Nanobody mutations at a strand surface of the ATP synthase epsilon chain

The binder covers a patch of strands and adjoining loops on the ATP synthase epsilon chain from Eubacteriales, where hydrophobic side chains lie among polar and acidic ones. It is a 115-residue nanobody, numbered sequentially along its chain and not by an antibody scheme. All structures and changes in binding are computed, and none is confirmed by measurement.

Target sequence: MEDRIHLCVMTSAGVKYEKIVHYAGLPLEDGDAGILAGHAPLLAAVRDGPVKCEFGNMTEYVCVGNGVVDVLENSVTLLVRAAEAAQDIDLSRAEASERRARERIERKEATTDMLRAKASLQRALARKKTYRLSSEKTPG

Starting nanobody: QVQLVESGGGLVQAGGSLRLSCAASGFTIERMNGYWYRQAPGKEREWVAAILGFRGNTEYADSVKGRFTISRDNAKNTVYLQMNSLKPEDTAVYYCYVSRFTSYWGQGTQVTVSA

Computed backbone of the complex, before any changes:
């Protein structure tokens, strides 16, 4: 077995991304983590953000919502509330969602669910970041 | 030589039960992810259930939670789907998929649930 990792990203709708990679960059709650083959077992919380997937000389990004990651025996499995490949992200919709979430937070109306508004903002920011990371790099 | 074969499908009345089997030969499933998918006529294939890797934790689509149970018997090299409280909307061809560093699909087994 070379320096390979089986990466699987799942949501409540099933497998959203599955790939054999040599590196997986994960958006953990405590900060970003890079996973290489031989990594020790890890069970950790995942925040909204980009997952970076390197295989061969290619790089791909998947935007994930919050959830958990399990690293065991060169398998990385994310169980997250949302997952979207960078190529499927609609930047205009993400920007609109960000704007709406910021407005709800800034108004501070008594009926505003601040936890939901802040979560919506984080989701929108993660989608924008993932889109931009994918757009800045041409695989080669 | 390498095969993944589903069985246990058939015709059943609503409210009934079936158990699907997905038997592997030519490779070992113990540490692989196991999945069931289904495809109804005119619809896209959809994920149903998963049993994940070495730990064997399970996940289900919302539409089947509480009614379906995925399991694995490593001695028999087989993945199962126990389907209870079946509904007409469960009618579909059911496919087994297993994966880790290699991946395999079964050819499917028909489940038909009559009203």
């Amino acid at each position: 077995m070379e320096d390979r990792i089986h990466l699987c990203v799942m949501t409540s709708a099933g497998v959203k991304y599955e790939k054999i990679v040599h590196y997986a960059g994960l958006p953990l709650e405590d900060g970003d983590a890079g996973i290489l083959a031989g990594h020790a077992p890890l069970l950790a919380a995942v925040r909204d953000g980009p997952v970076k997937c390197e295989f061969g000389n290619m790089t791909e990004y998947v935007c994930v919502g919050n959830g958990v990651v399990d690293v065991l025996e060169n398998s990385v499995t994310l169980l997250v509330r949302a997952a979207e490949a960078a190529q499927d992200i609609d930047l205009s919709r993400a920007e609109a969602s960000e704007r709406r979430a910021r407005e709800r937070i800034e108004r501070k109306e008594a009926t505003t669910d601040m936890l939901r508004a802040k979560a919506s903002l984080q989701r929108a920011l993660a989608r924008k970041k993932t889109y931009r990371l994918s757009s800045e790099k041409t695989p080669g | 030589q390498v095969q993944l074969v589903e069985s246990g499908g058939g015709l059943v009345q609503a409210g009934g039960s079936l158990r699907l089997s997905c038997a592997a030969s030519g490779f070992t499933i113990e540490r692989m992810n196991g999945y069931w998918y289904r495809q109804a006529p005119g619809k896209e294939r959809e994920w149903v259930a998963a049993i994940l890797g070495f730990r064997g934790n399970t996940e289900y689509a919302d539409s089947v939670k509480g009614r379906f149970t995925i399991s694995r018997d490593n001695a028999k090299n087989t993945v199962y789907l126990q389907m209870n409280s079946l509904k007409p909307e469960d009618t579909a061809v059911y496919y087994c998929y297993v994966s880790r560093f290699t991946s395999y699909w079964g050819q499917g087994t028909q489940v038909t649930v009559s009203a």

Each round mutates the best design so far and is compared with it.

Round 1. Y35→Q/S99→E is predicted to weaken binding greatly. In the starting design, CDR1 residue Y35 rests against target M10 and V15, and CDR3 residue S99 hydrogen-bonds to target E18. The variant has no reliable pose. Loss of the aromatic ring and repulsion between the new glutamate and E18 are both plausible causes, and the pair does not separate them.

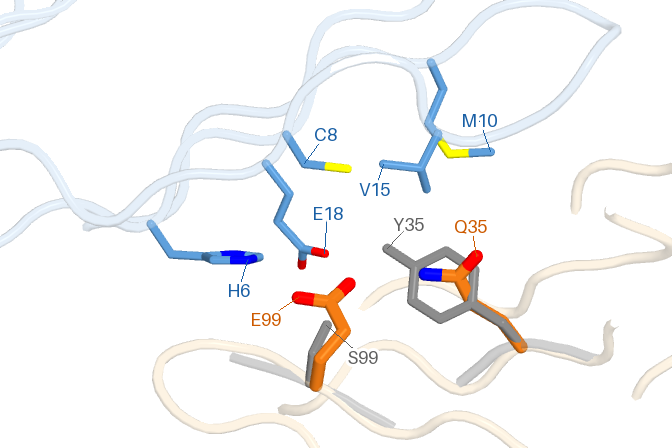
Y35→Q/S99→E overlaid on the earlier pose near target M10, V15 and E18, with old side chains gray, new ones orange and target residues blue. These views use one predicted model apiece and draw its polar contacts as dashes; the description keeps to bonds found in a majority of the models.

Round 2. N33→Y, in CDR1, ranks far worse. The asparagine only grazes target H6 and C8, and with tyrosine the complex cannot be modelled with confidence. Those light contacts do not explain so large a loss, and the starting design is retained.

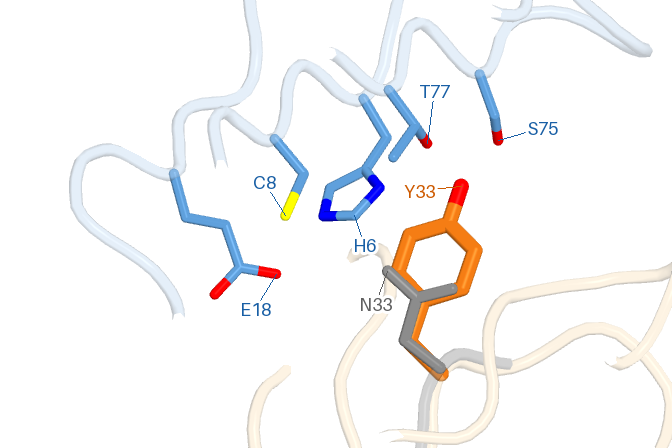
N33→Y overlaid on the earlier pose, with target H6, C8, S75 and T77.

Round 3. A50→Q/F101→Y is computed to be highly unfavorable. A50 of CDR2 sits against target M10, while F101 of CDR3 lies across target M1, R4, I5, H6 and I20. No dependable binding arrangement emerges. Glutamine may crowd the methionine, or the added hydroxyl may fit poorly where the phenyl ring lies, but neither mutation is tested alone.

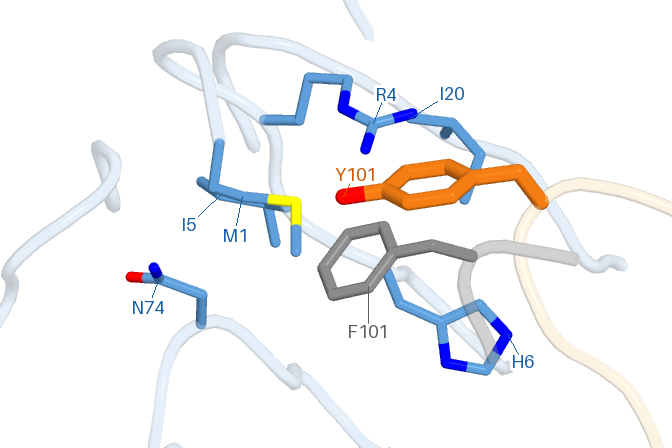
F101→Y overlaid on the earlier pose, with target R4, I5, H6 and I20.

Round 4. With L52→G, the modelled interaction gets much weaker. This CDR2 leucine contacts target M10 and L79, a natural pairing of hydrophobic side chains. The glycine variant has no well-defined placement, probably because removing the side chain leaves a gap and makes the loop more flexible.

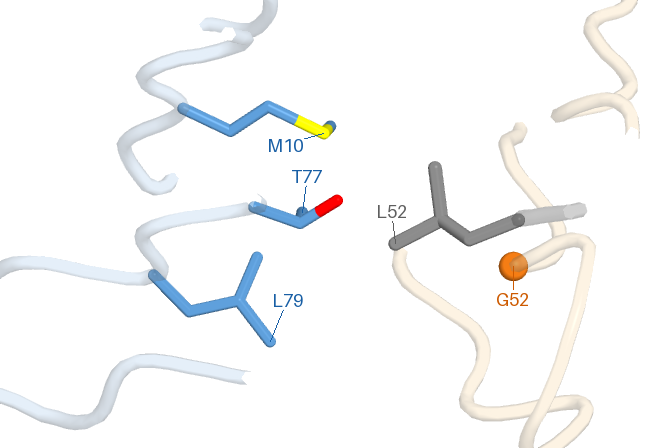
L52→G with target M10, T77 and L79.

Round 5. N57→I, also in CDR2, is predicted to strengthen binding and is carried forward. The asparagine brushes target L79, and the isoleucine lightly touches both L79 and D70. Elsewhere, binder R31 gains packing against target E73, while binder W47 loses target S12 and binder F101 loses target M1. A nonpolar neighbor may suit L79 better than an amide, although such faint contacts explain the gain only in part.

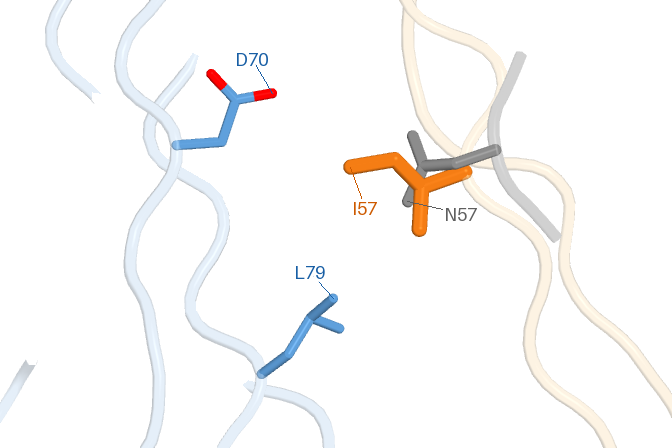
N57→I with target D70 and L79.

Round 6. N33→Y, now made in the design carrying I57, ranks better and is kept. Where asparagine merely skims target H6 and C8, tyrosine lies against H6, C8, S75 and T77 and hydrogen-bonds to T77. Its ring appears to cover this stretch of strands while its hydroxyl finds a polar partner. The same mutation fares badly in round 2, so its predicted benefit depends on the residue at binder position 57, for reasons the contacts do not reveal.

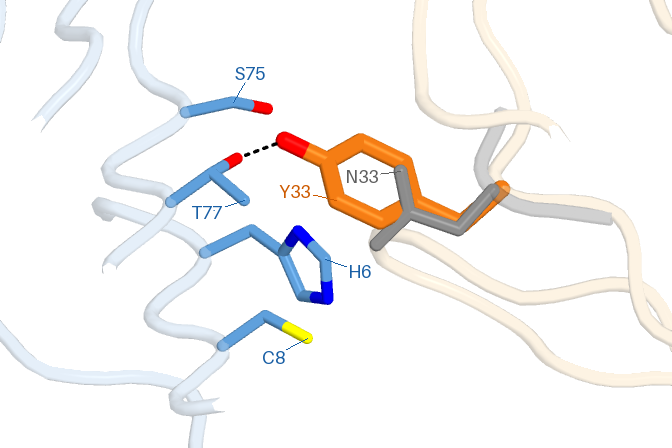
N33→Y with target H6, C8, S75 and T77.

Round 7. S99→I/F101→M is predicted to destabilize the complex severely. Before these CDR3 mutations, S99 hydrogen-bonds to target E18 and F101 covers target R4, I5, H6 and I20. Afterward the binder's position is uncertain. Isoleucine has no hydroxyl to offer the carboxylate, and methionine lacks a flat, rigid ring, so either could contribute.

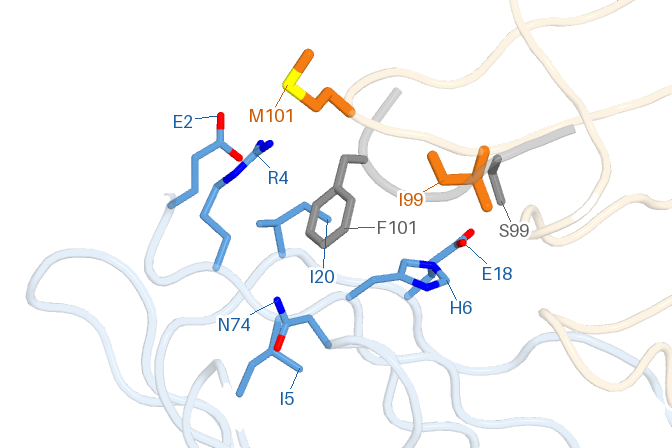
S99→I/F101→M overlaid on the earlier pose, with target R4, I5, H6, E18 and I20.

Round 8. L52→G, repeated in the design carrying Y33 and I57, again ranks far worse. Here the leucine's packing partner is target M10, and its removal once more leaves no trustworthy pose. The improvements elsewhere evidently do not compensate for the missing side chain.

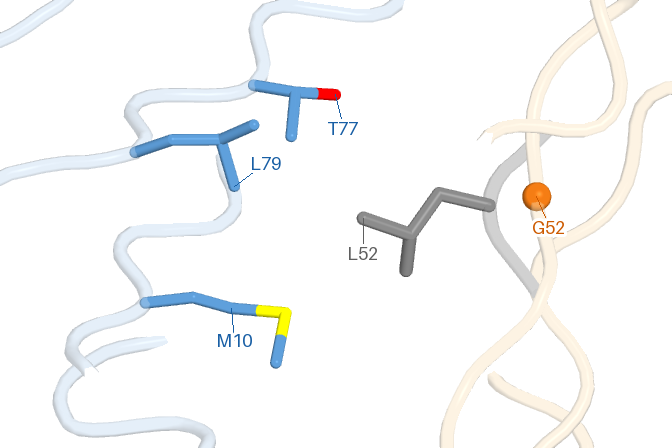
L52→G overlaid on the earlier pose, with target M10, T77 and L79.

Round 9. For L52→H, the computed effect is strongly unfavorable. Histidine puts a polar ring where leucine meets target M10, and the variant cannot be placed reliably. Together with the glycine results, this suggests that filling the space is not enough, and that leucine's shape or nonpolar character matters.

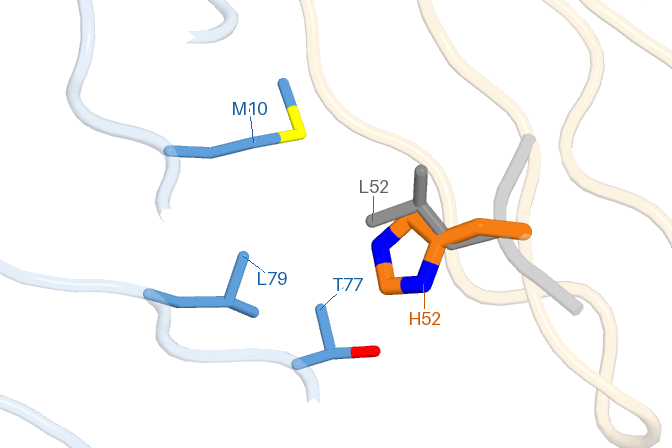
L52→H overlaid on the earlier pose, with target M10, T77 and L79.

Round 10. R31→G/S99→T is predicted to stabilize the complex, and both mutations join the best design so far. R31 of CDR1 gives up its packing and salt bridge with target E73, and glycine makes no lasting contact. In CDR3, the hydrogen bond from S99 to target E18 gives way to light contact of T99 with H6 and E18. Meanwhile, binder Y35 gains a hydrogen bond to E18, and binder F54 shifts from target L72 to E73. Both glutamates thus find other partners, which may offset the lost interactions, but the gain cannot be assigned to either mutation alone.

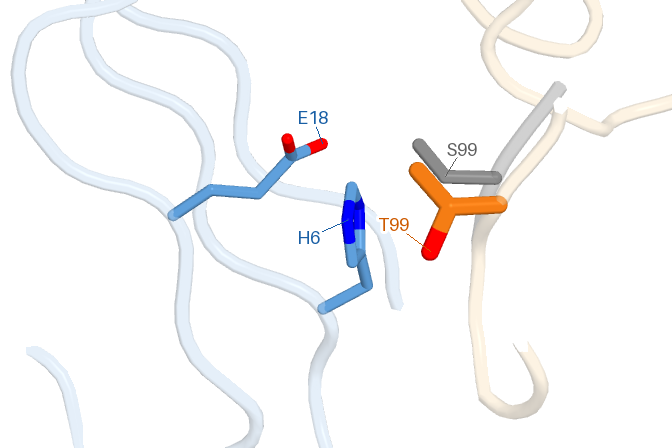
S99→T with target H6 and E18.

Round 11. The modelled interaction becomes far weaker with L52→Y/R100→D. L52 contacts target M10, while R100 of CDR3 lies against target H6 and hydrogen-bonds to S75 and the backbone of E73. The variant yields no convincing pose. Aspartate is short, cannot donate those hydrogen bonds and brings negative charge near E73. Tyrosine may also be too bulky beside M10, so the cause remains unresolved.

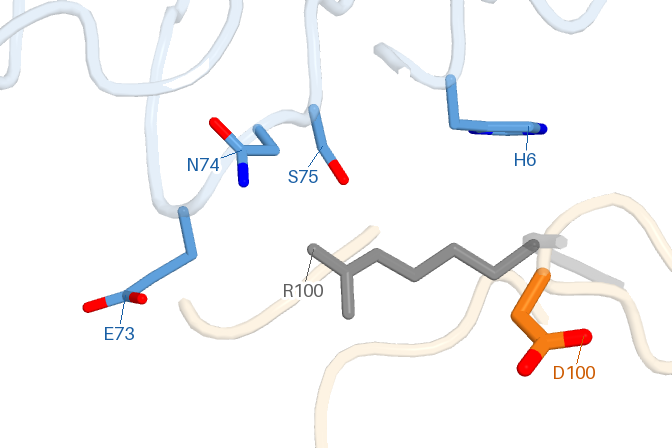
R100→D overlaid on the earlier pose, with target H6, E73, N74 and S75.

Round 12. Y33→W/Y97→M ranks much worse. Y33 covers target H6, C8, S75 and T77 and hydrogen-bonds to T77. Y97 of CDR3, which bonds to target E18 in the starting design, now only brushes it. How the variant would sit is unclear. Tryptophan is larger and lacks the hydroxyl that T77 engages, but the loss of the ring at position 97 could matter as well.

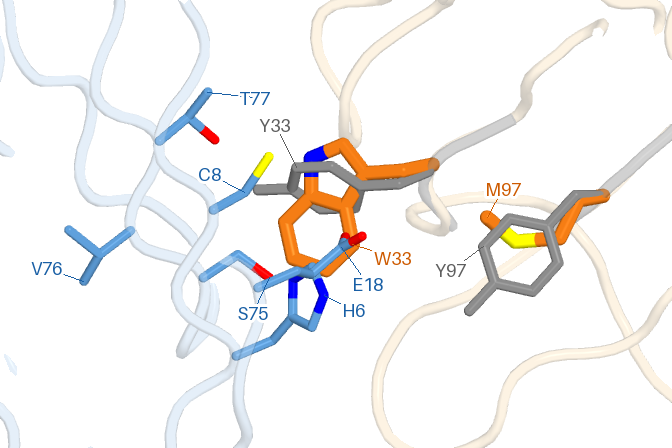
Y33→W/Y97→M overlaid on the earlier pose, with target H6, C8, E18 and T77.

Round 13. Y35→T is predicted to weaken binding sharply. The tyrosine rests on target V15 and hydrogen-bonds to E18, whereas the threonine variant has no secure pose. Threonine keeps a hydroxyl but is probably too short to reach the same partners. This single mutation supports a role for the ring that round 1 cannot establish.

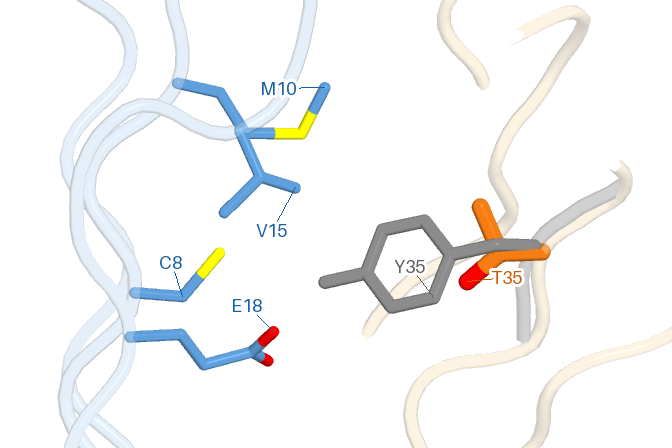
Y35→T overlaid on the earlier pose, with target M10, V15 and E18.

Round 14. Y33→K is computed to be very unfavorable. Lysine still packs against target H6, C8 and T77, but it loses the contact with S75 and exchanges the hydrogen bond to T77 for one to H6. Binder R100 loses its bond to target S75 and gains a backbone bond to H6, and binder F54 regains target L72. The new contacts apparently do not make up for the aromatic ring and the bonds to S75 and T77.

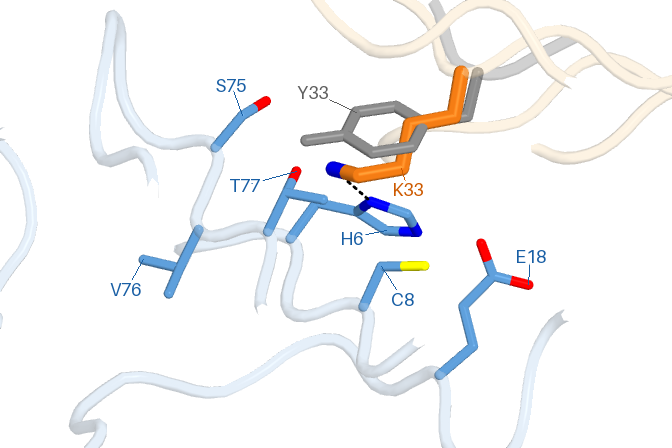
Y33→K with target H6, C8, S75 and T77.

Round 15. I57→E is predicted to destabilize the complex greatly. In the best design so far, the isoleucine has settled against target L79. With glutamate, no reliable arrangement is found. A carboxylate is a poor neighbor for leucine and may also be repelled by nearby target D70, consistent with the nonpolar preference suggested in round 5.

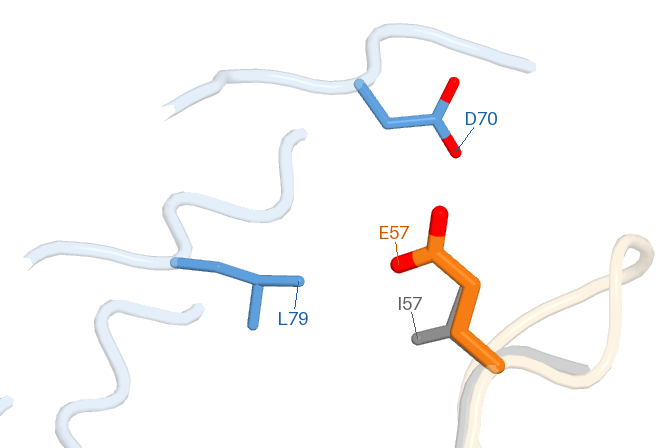
I57→E overlaid on the earlier pose, with target D70 and L79.

Round 16. F54→E/R100→I ranks far worse. F54 of CDR2 lies against target E73, and R100 contacts target H6 while bonding to S75 and the E73 backbone. The variant's placement is uncertain. Glutamate would set like charges side by side, and an isoleucine side chain cannot form hydrogen bonds, but their separate effects are unknown.

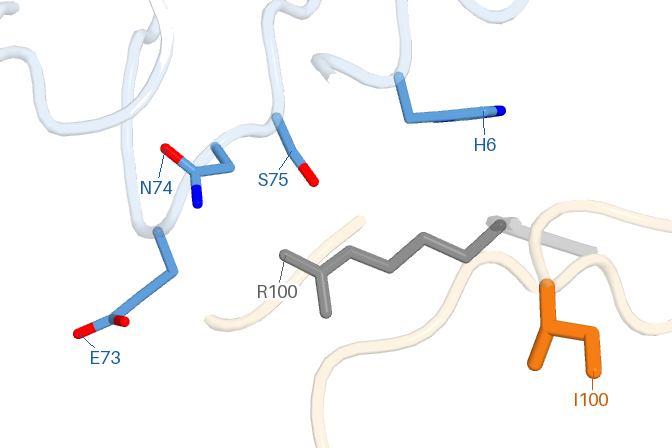
R100→I overlaid on the earlier pose, with target H6, E73, N74 and S75.

The best design overall comes from round 10 and carries R31→G/N33→Y/N57→I/S99→T. It ranks far better than the starting nanobody, and its interface is predicted with confidence.

Final nanobody: QVQLVESGGGLVQAGGSLRLSCAASGFTIEGMYGYWYRQAPGKEREWVAAILGFRGITEYADSVKGRFTISRDNAKNTVYLQMNSLKPEDTAVYYCYVTRFTSYWGQGTQVTVSA

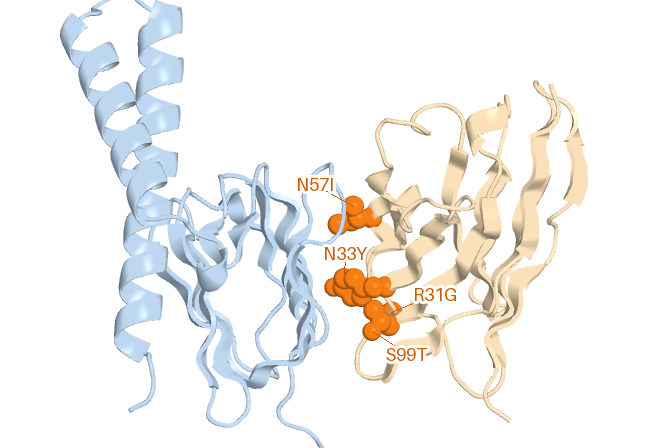
The whole final complex, with the target pale blue, the binder pale orange and the side chains that differ from the start as orange spheres.

Against this target, the predictions favor nonpolar cover for its hydrophobic residues. Target M10 is met by binder L52, A50 and framework residue W47, and target L79 by binder I57. They also favor tyrosines that both pack and hydrogen-bond: binder Y35 at target V15 and E18, and binder Y33 along H6, C8, S75 and T77, the latter only with I57 present. Single mutations support the choices at binder positions 33, 35, 52 and 57.

The modelled interface also uses binder F101 over target R4, I5, H6 and I20, binder F54 against E73, and binder R100 as a hydrogen-bond donor to S75 and the E73 backbone. These are changed only in pairs, so their individual importance is less certain. Binder R55 forms a salt bridge with target D70 but is never varied. The starting salt bridge from binder R31 appears dispensable, at least alongside T99.

The predictions disfavor glycine or histidine at binder position 52, threonine at 35, lysine at 33 and glutamate at 57. Every variant that adds an acidic side chain near target E18, D70 or E73 ranks far worse, so negative charge there is best avoided, although only I57→E tests it in isolation.